# Substitutions in a minibinder against a DUF4160 domain-containing protein

The target is a DUF4160 domain-containing protein from Gammaproteobacteria.

Target sequence: MAMPEIDALLGLSFCLYFFDNKQHKLPHIHVKYGSYELIIAIETGECLEGYLPNKQRKRAENHILEHREQLMVMWNKAVNGENPGKLGDLC

Starting minibinder: MSEEEYEALFARLATLAHRRLRELGFSKETISEMRSVIDDAHGEEVPPEAMAGIAFAVTAREARRAMRRFRRRVRRARRARRARGEPLPDQ

Backbone model:
């Protein structure tokens, strides 16, 4: 499955999967750091599955909260098989 | 083991433990509490294998026992670090 990275920050990789509304129903984003991966609910910052070390988890949560509205738009594109683009791209 | 091997195995077992707890039907609250213990374990450099009982539990009863053992293991690691004369991290 193609896994489009939609943003990167200080070693964190933020990814949205196409058609990824079947495993977790809440809008969510995959955050990777080295061998770690955590799935975070976009609207609440809630950790749904996986693990990131505390510092990286806090960084990821804050970044997602800062961009919540755009991430929701991108989530809706991804679950419909549309290219979500990159966080921070001019549309 | 090397730092890279530790981080890779820790990430794998932490992810498997969270997944197993979700599969066994533990509440979001319980899983969140266990994430905190896993954070402490990482900070104390607890061997990642200490999470194996959780990661491979077959029943909820087994998982609850494994979680209790893991909490005790993390506490023991903190006490052992103190006994070696190392400074206590931000206790």
């Amino acid at each position: 499955m193609a896994m489009p990275e939609i943003d990167a920050l200080l070693g964190l990789s933020f990814c949205l999967y196409f058609f990824d509304n079947k495993q977790h129903k809440l809008p969510h984003i995959h955050v990777k750091y080295g061998s770690y991966e955590l799935i975070i609910a976009i609207e609440t910052g809630e950790c749904l599955e996986g693990y990131l070390p505390n510092k990286q988890r806090k960084r990821a949560e804050n970044h997602i909260l800062e961009h919540r509205e755009q991430l929701m738009v991108m989530w809706n594109k991804a679950v419909n098989g549309e290219n979500p683009g990159k966080l921070g791209d001019l549309c | 083991m090397s730092e890279e091997e530790y981080e890779a195995l820790f990430a794998r077992l932490a992810t498997l433990a969270h997944r197993r707890l979700r599969e066994l039907g533990f509440s979001k609250e319980t899983i969140s509490e266990m994430r905190s213990v896993i954070d402490d374990a990482h900070g104390e450099e607890v061997p990642p294998e200490a999470m194996a009982g959780i990661a491979f539990a077959v029943t909820a009863r087994e998982a609850r026992r494994a979680m209790r053992r893991f909490r005790r293991r993390v506490r023991r690691a903190r006490r052992a670090r103190r006994a070696r004369g190392e400074p206590l991290p931000d206790q």

Nothing here rests on a binding measurement; every structure and every outcome is a computed prediction.

## Design 1: D39S

Problem: The starting minibinder is our first template, the best design so far. Does D39S reduce its affinity for the target?

Solution: Yes, predicted affinity decreases. In helix 2, the binder's D39 hydrogen-bonds to target Y51, rests against target N54 and forms a salt bridge with target R57. With serine there, the binder cannot be placed reliably on the target. Serine is shorter and uncharged, so it probably cannot replace the carboxylate in these interactions. The template keeps D39.

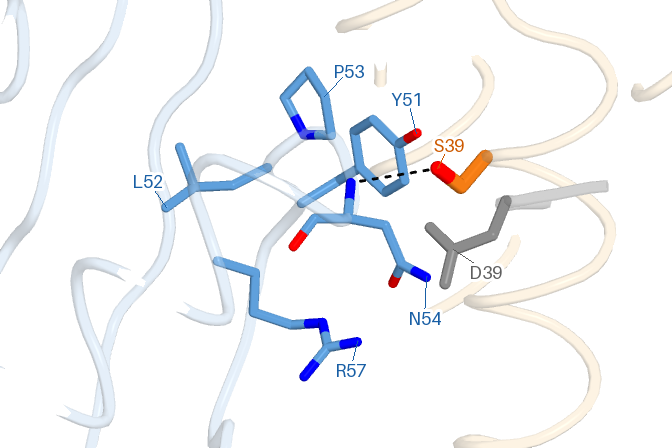
D39S beside target Y51, N54 and R57, with the old side chain in gray, the new one in orange and target residues in blue. Only one of the repeated predictions is pictured each time, with dashes for its possible hydrogen bonds; some don't hold up in repeat predictions, and the text doesn't count them.

## Design 2: I31V and T59S

Problem: Do I31V and T59S together render the binder less effective at binding the target?

Solution: No, it is predicted to be more effective. Binder position 31 lies in helix 2 and position 59 in a loop, and neither keeps a contact with the target before or after. Each substitution trims a side chain by one carbon, but the contacts do not explain the gain, and neither can be credited alone. Both enter the template.

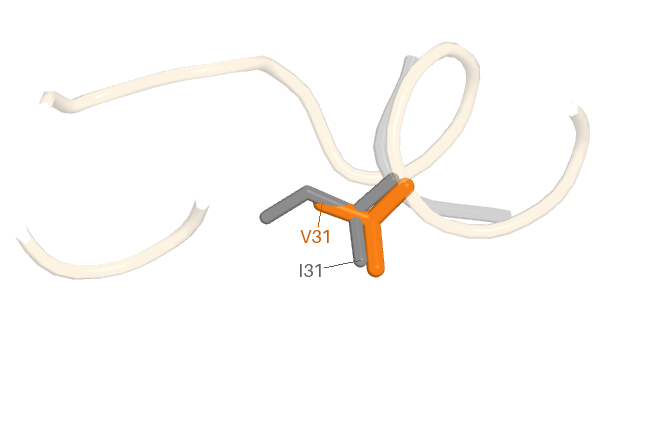
I31V, with no target residue near enough to be drawn.

## Design 3: E44L

Problem: Is E44L likely to hurt the interaction with the target?

Solution: No, it is expected to help a great deal. Neither glutamate nor leucine at this helix 2 position touches the target consistently. Elsewhere, binder T15 now meets target G50 and binder Q91 meets target N54, while binder R22 loses its hydrogen bond to the backbone of target L48. Leucine removes a negative charge and suits a helix, so it may settle the binder's own fold, though that is only an inference. E44L is carried forward.

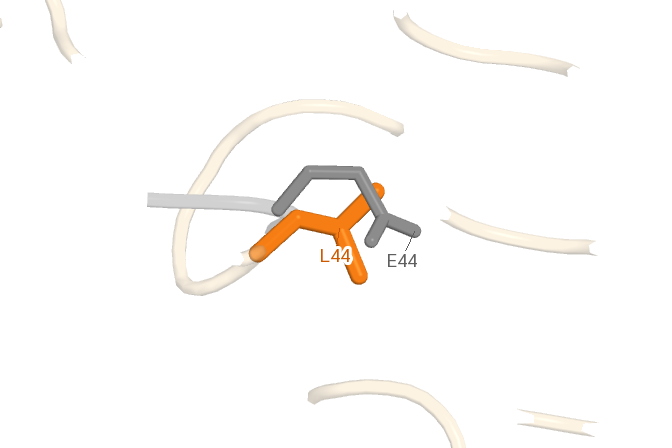
E44L, with no target residue within drawing range.

## Design 4: H42Y

Problem: Would you expect H42Y to help this binder engage the target?

Solution: No, it is predicted to hinder engagement severely. The binder's H42, in helix 2, hydrogen-bonds to target Y36 and lies against target P53. The tyrosine variant yields no trustworthy bound arrangement. Both side chains are aromatic, but tyrosine is larger and holds its polar group farther out, so it may overshoot a site that histidine fits. H42 stays.

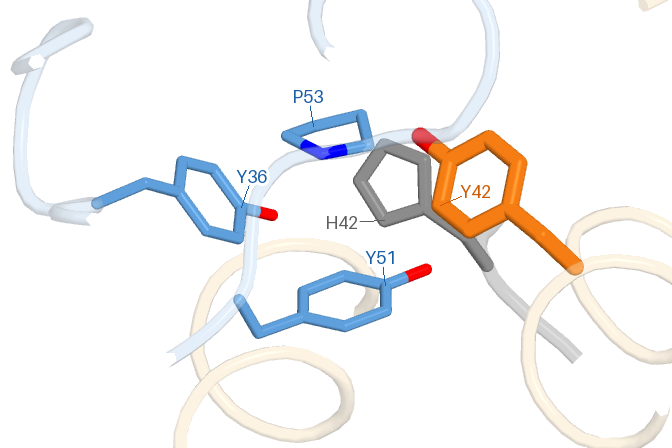
H42Y with target Y36, Y51 and P53.

## Design 5: R35W

Problem: Does R35W lower the binder's affinity for the target?

Solution: Yes, computed affinity falls sharply. In helix 2, binder R35 lies against target C47, Y51 and R57, which puts like charges close together. Tryptophan removes that pairing, keeps those neighbours and also reaches target L38.

The losses come elsewhere. Binder H18 leaves target Y51, binder R22 loses a hydrogen bond to the backbone of target C47, and binder Q91 leaves target N54. The rigid, bulky ring seems to gain local contact by displacing other parts of the binder. The template retains R35.

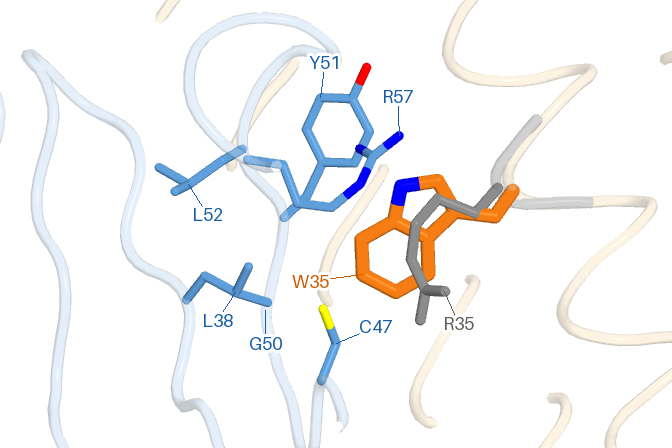
R35W among target L38, C47, Y51 and R57.

## Design 6: H18L

Problem: Does H18L make the binder less effective against the target?

Solution: No, the prediction is for more effective binding. Histidine and leucine at this helix 1 position both sit against target Y51. The only contact that changes is that of binder Q91 with target N54, which is lost. A plausible reading is that nonpolar leucine suits the tyrosine ring better, since partly burying histidine takes its nitrogens away from water. H18L joins the template.

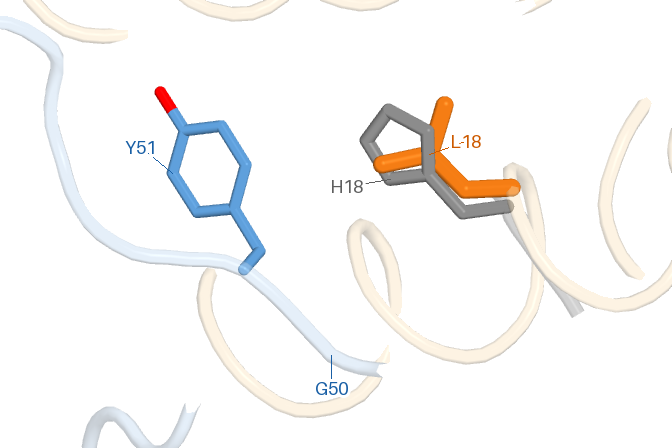
H18L next to target G50 and Y51.

## Design 7: A14L and R22E

Problem: Could you say whether A14L and R22E, made together, are likely to hurt the interaction?

Solution: Yes, they are predicted to hurt it badly. Both lie in helix 1, where binder A14 touches target Y51 and binder R22 hydrogen-bonds to the backbone of target C47. After the substitutions, no dependable complex emerges. Leucine may crowd the tyrosine, and glutamate cannot donate a hydrogen bond as the arginine side chain can. Either or both could be responsible, and neither is kept.

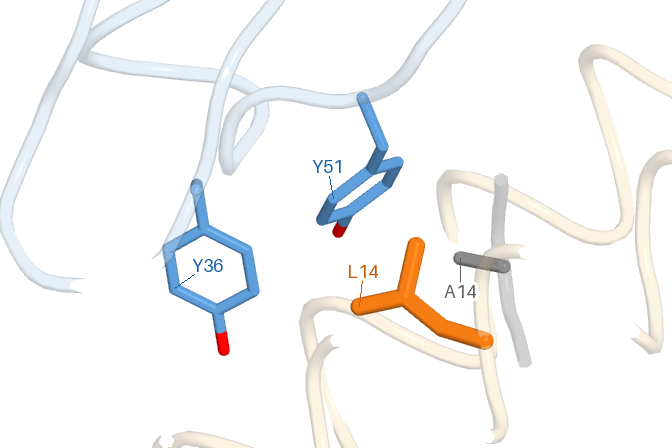
A14L with target Y36 and Y51.

## Design 8: I38M

Problem: Would you expect I38M to improve engagement of the target?

Solution: No, modelled engagement is about the same. Binder I38 in helix 2 leans on target Y51, and methionine does likewise. A backbone hydrogen bond appears between binder D39 and target Y51 without any clear benefit. A flexible hydrophobic side chain apparently serves as well here as a branched one. The template keeps I38.

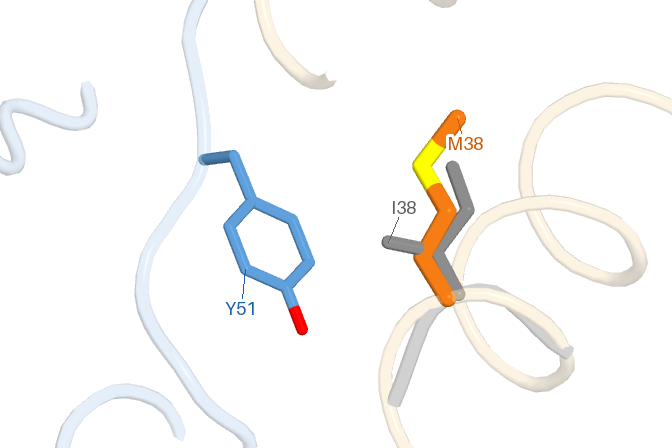
I38M beside target Y51.

## Design 9: V58P and E62T

Problem: Do V58P and E62T reduce the binder's affinity?

Solution: No, predicted affinity seems steady. Binder position 58 is in a loop and position 62 in helix 4, and neither has a lasting target contact in either design. Proline restricts the backbone and threonine removes a charge, yet together they have little net effect. Neither is carried forward.

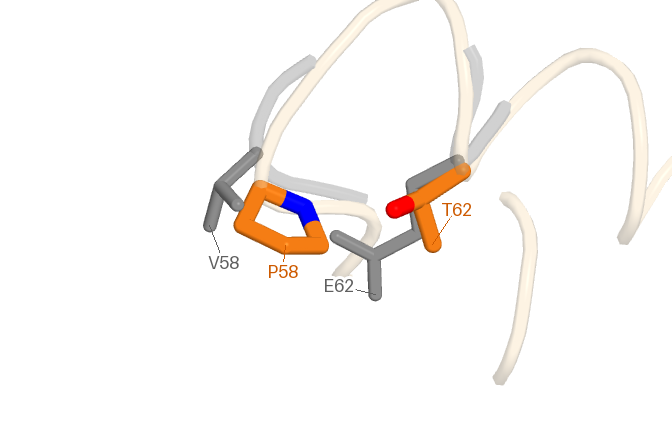
V58P and E62T, with no target residue close enough to appear.

## Design 10: E23R

Problem: Does E23R render the binder less effective at binding?

Solution: No, it is computed to be about equally effective. This substitution reverses a charge in helix 1, right after binder R22, but neither glutamate nor arginine holds on to any target residue. Being next to an interface residue in sequence need not put a side chain in the interface. The template is unchanged.

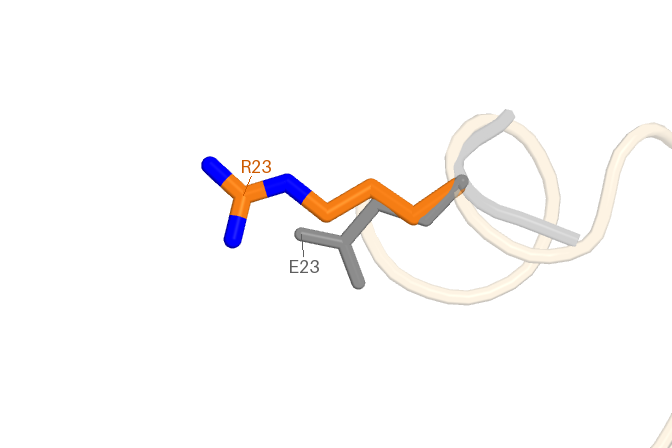
E23R, with no target residue near enough to show.

## Design 11: I38V

Problem: Is I38V likely to harm the interaction with the target?

Solution: No, the predicted interaction stays much the same. Valine is one carbon smaller than isoleucine and still reaches target Y51 from helix 2. Taken with the methionine variant, this suggests that binder position 38 accepts hydrophobic side chains of somewhat different sizes and shapes. I38 remains.

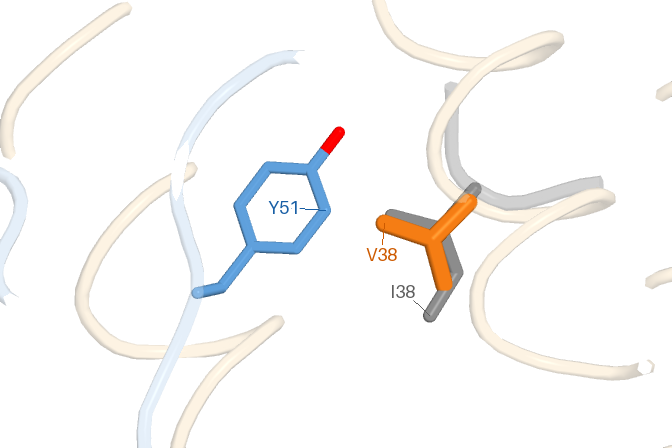
I38V next to target Y51.

## Design 12: L18I

Problem: Would you expect L18I to help the binder engage its target?

Solution: No, it is expected to hinder engagement. Isoleucine still touches target Y51 from helix 1, but the surroundings rearrange. Binder R35 comes away from target Y51 and R57, while binder R22, R35 and D39 gain hydrogen bonds to the target backbone at L48, G50 and N54, respectively.

Those bonds evidently do not compensate. Leucine outperforms both histidine and its own isomer here, so shape probably matters along with nonpolar character: isoleucine branches closer to the backbone and may meet the ring differently. The template keeps L18.

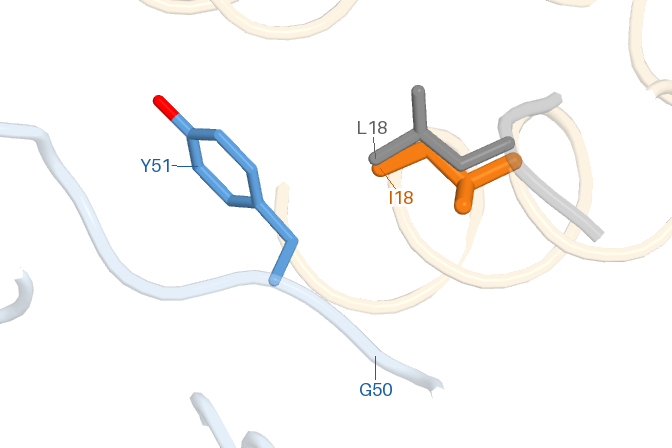
L18I with target G50 and Y51.

## Design 13: I38R

Problem: Does I38R reduce affinity for the target?

Solution: Yes, predicted affinity drops steeply. Binder I38 offers target Y51 a nonpolar surface, and with arginine in its place the binder's position on the target becomes uncertain. Since methionine and valine are tolerated, the likely trouble is a long, charged side chain in a hydrophobic spot, perhaps made worse by the positive charge of target R57 nearby. The substitution is dropped.

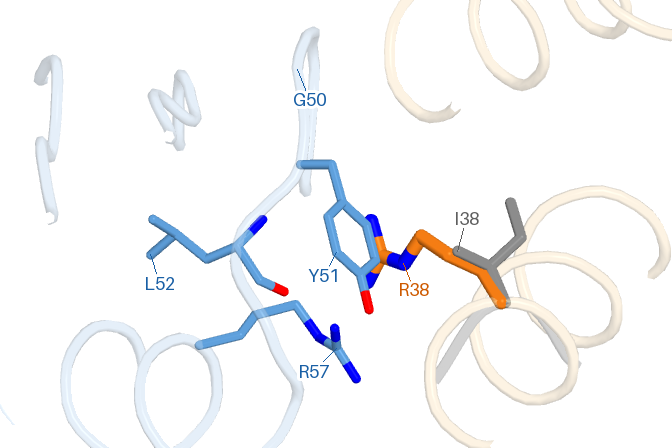
I38R laid onto the template's pose, with target G50, Y51, L52 and R57.

## Design 14: E62S

Problem: Does E62S leave the binder less effective?

Solution: No, binding is predicted to be about as effective as before. Neither side chain at this helix 4 position makes a persistent target contact. As with the earlier design containing E62T, the negative charge appears dispensable, but removing it brings no clear gain. E62 stays in the template.

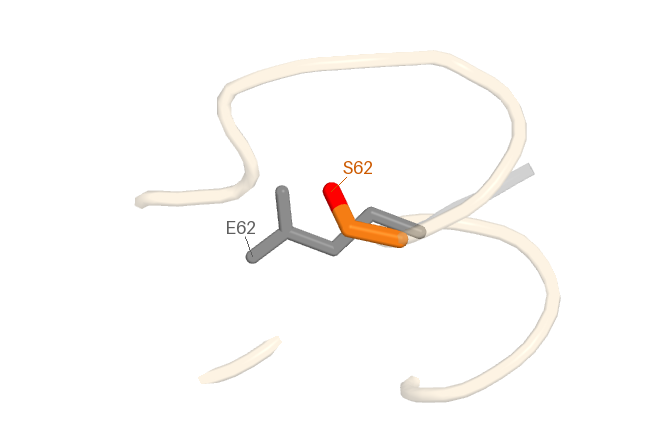
E62S, with no target residue close enough to be drawn.

## Design 15: Y6R and L13Y

Problem: Can you tell whether Y6R and L13Y are likely to hurt the interaction?

Solution: The modelled interaction stays about the same. Binder positions 6 and 13 belong to helix 1, which supplies much of the interface, yet neither engages the target steadily before or after. That probably explains why such substantial changes in chemistry are tolerated as a pair. Neither is adopted.

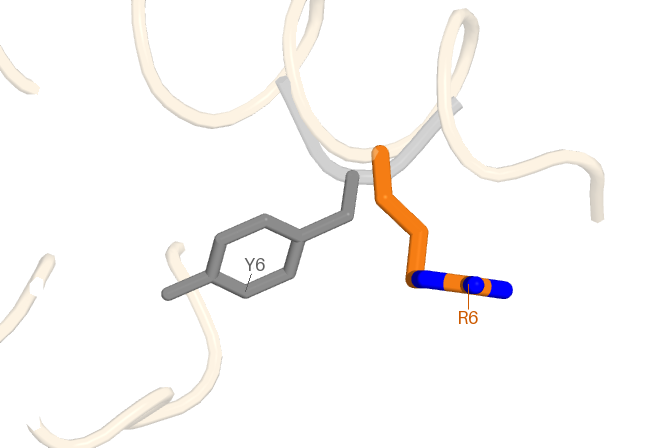
Y6R, with no target residue within drawing distance.

## Design 16: Q91D

Problem: Would you expect Q91D to help with engaging the target?

Solution: No, predicted engagement seems unaffected. Q91, the binder's last residue, sits in a loop and only grazes target N54 and K55 in this template. Aspartate merely brushes target N54. An acid might have paired with the nearby lysine, but no salt bridge appears, perhaps because the chain end is mobile. The template retains Q91.

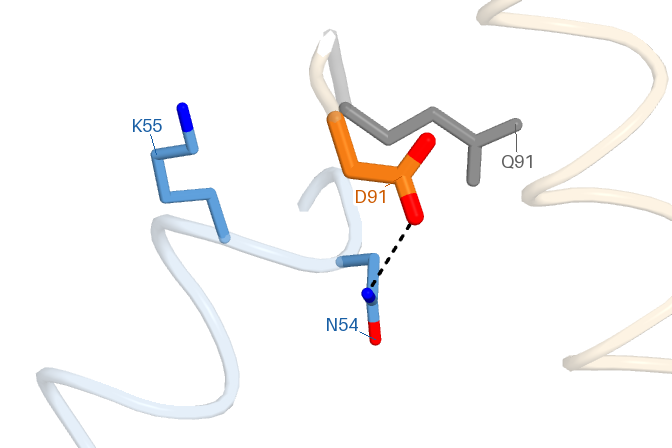
Q91D near target N54 and K55.

## Design 17: E7R

Problem: Does E7R weaken the binder's affinity for the target?

Solution: Yes, computed affinity decreases. Binder E7, in helix 1, both lies against target Y36 and hydrogen-bonds to it. Arginine keeps the packing but loses the bond, plausibly because it cannot accept a hydrogen bond from the tyrosine hydroxyl.

The effects spread: binder A11 parts from target S35, and binder L18 from target Y51. Binder H42 gains packing against target Y36 and binder D39 gains a hydrogen bond to the backbone of target N54, but these seem not to offset the losses. E7 is kept.

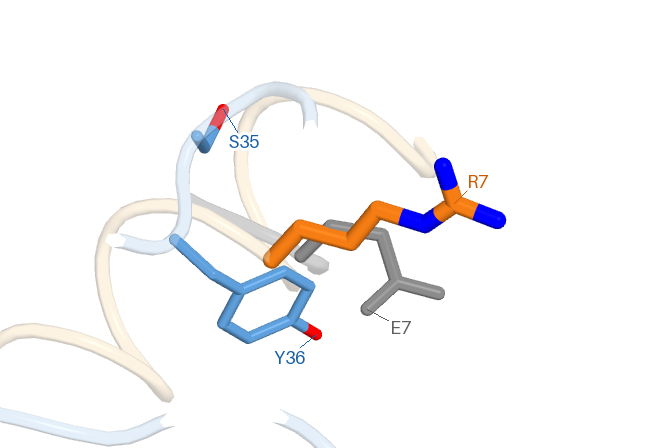
E7R beside target S35 and Y36.

## Design 18: A66G

Problem: Does A66G render the binder less effective at binding the target?

Solution: No, it is expected to be about equally effective. Binder position 66, in helix 4, has no regular contact with the target as alanine or as glycine. Glycine tends to destabilize helices, but no clear cost shows here. The template stays as it is.

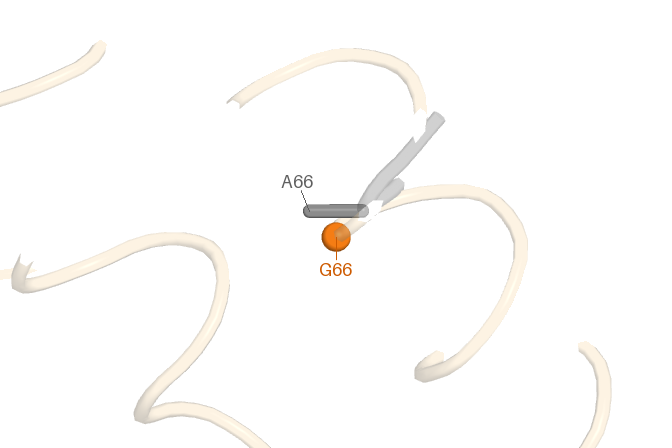
A66G, with no target residue near enough to appear.

## The best design

The best design of the series carries H18L, I31V, E44L and T59S. It is predicted to bind far better than the starting minibinder, and its interface is modelled with confidence.

Final sequence: MSEEEYEALFARLATLALRRLRELGFSKETVSEMRSVIDDAHGLEVPPEAMAGIAFAVSAREARRAMRRFRRRVRRARRARRARGEPLPDQ

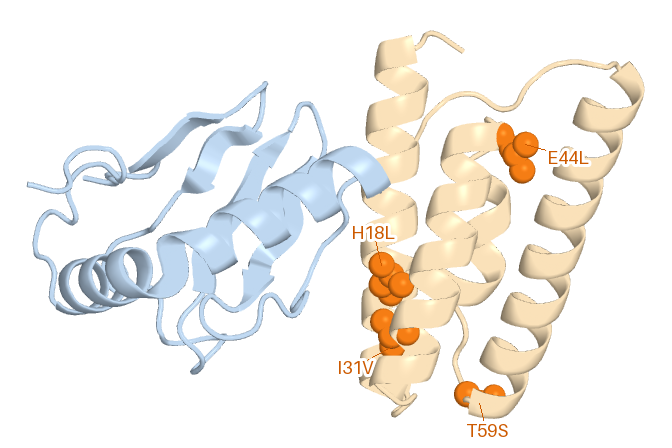
The whole final complex, with the target in pale blue, the binder in pale orange and the side chains that differ from the start as orange spheres.

## What this target wants from a binder

The predictions favor a binder whose helices 1 and 2 gather around the target's Y51 and Y36. Target Y51 meets a nonpolar surface made of binder F10, A14, L18 and I38. At binder position 18, leucine is preferred to histidine or isoleucine, while position 38 accepts isoleucine, methionine or valine. Target Y36 lies against binder F10 and A11 and forms hydrogen bonds with binder E7 and H42, so glutamate and histidine are the favored choices there.

Around this core, the predictions favor aspartate at binder position 39, linking target Y51 and R57, and flexible arginine over tryptophan at binder position 35. Binder R19 and K28 form salt bridges with target E49 and E46, respectively, and binder R22 bonds to the backbone of target C47. Basic residues therefore seem to suit that edge, although none of them is varied alone.

Away from the contacts, E44L and the pair I31V and T59S are worth keeping, even though the reasons are uncertain. The changes to avoid in the binder are arginine at 7 or 38, serine at 39, larger rings at 35 or 42, and the combination of A14L with R22E.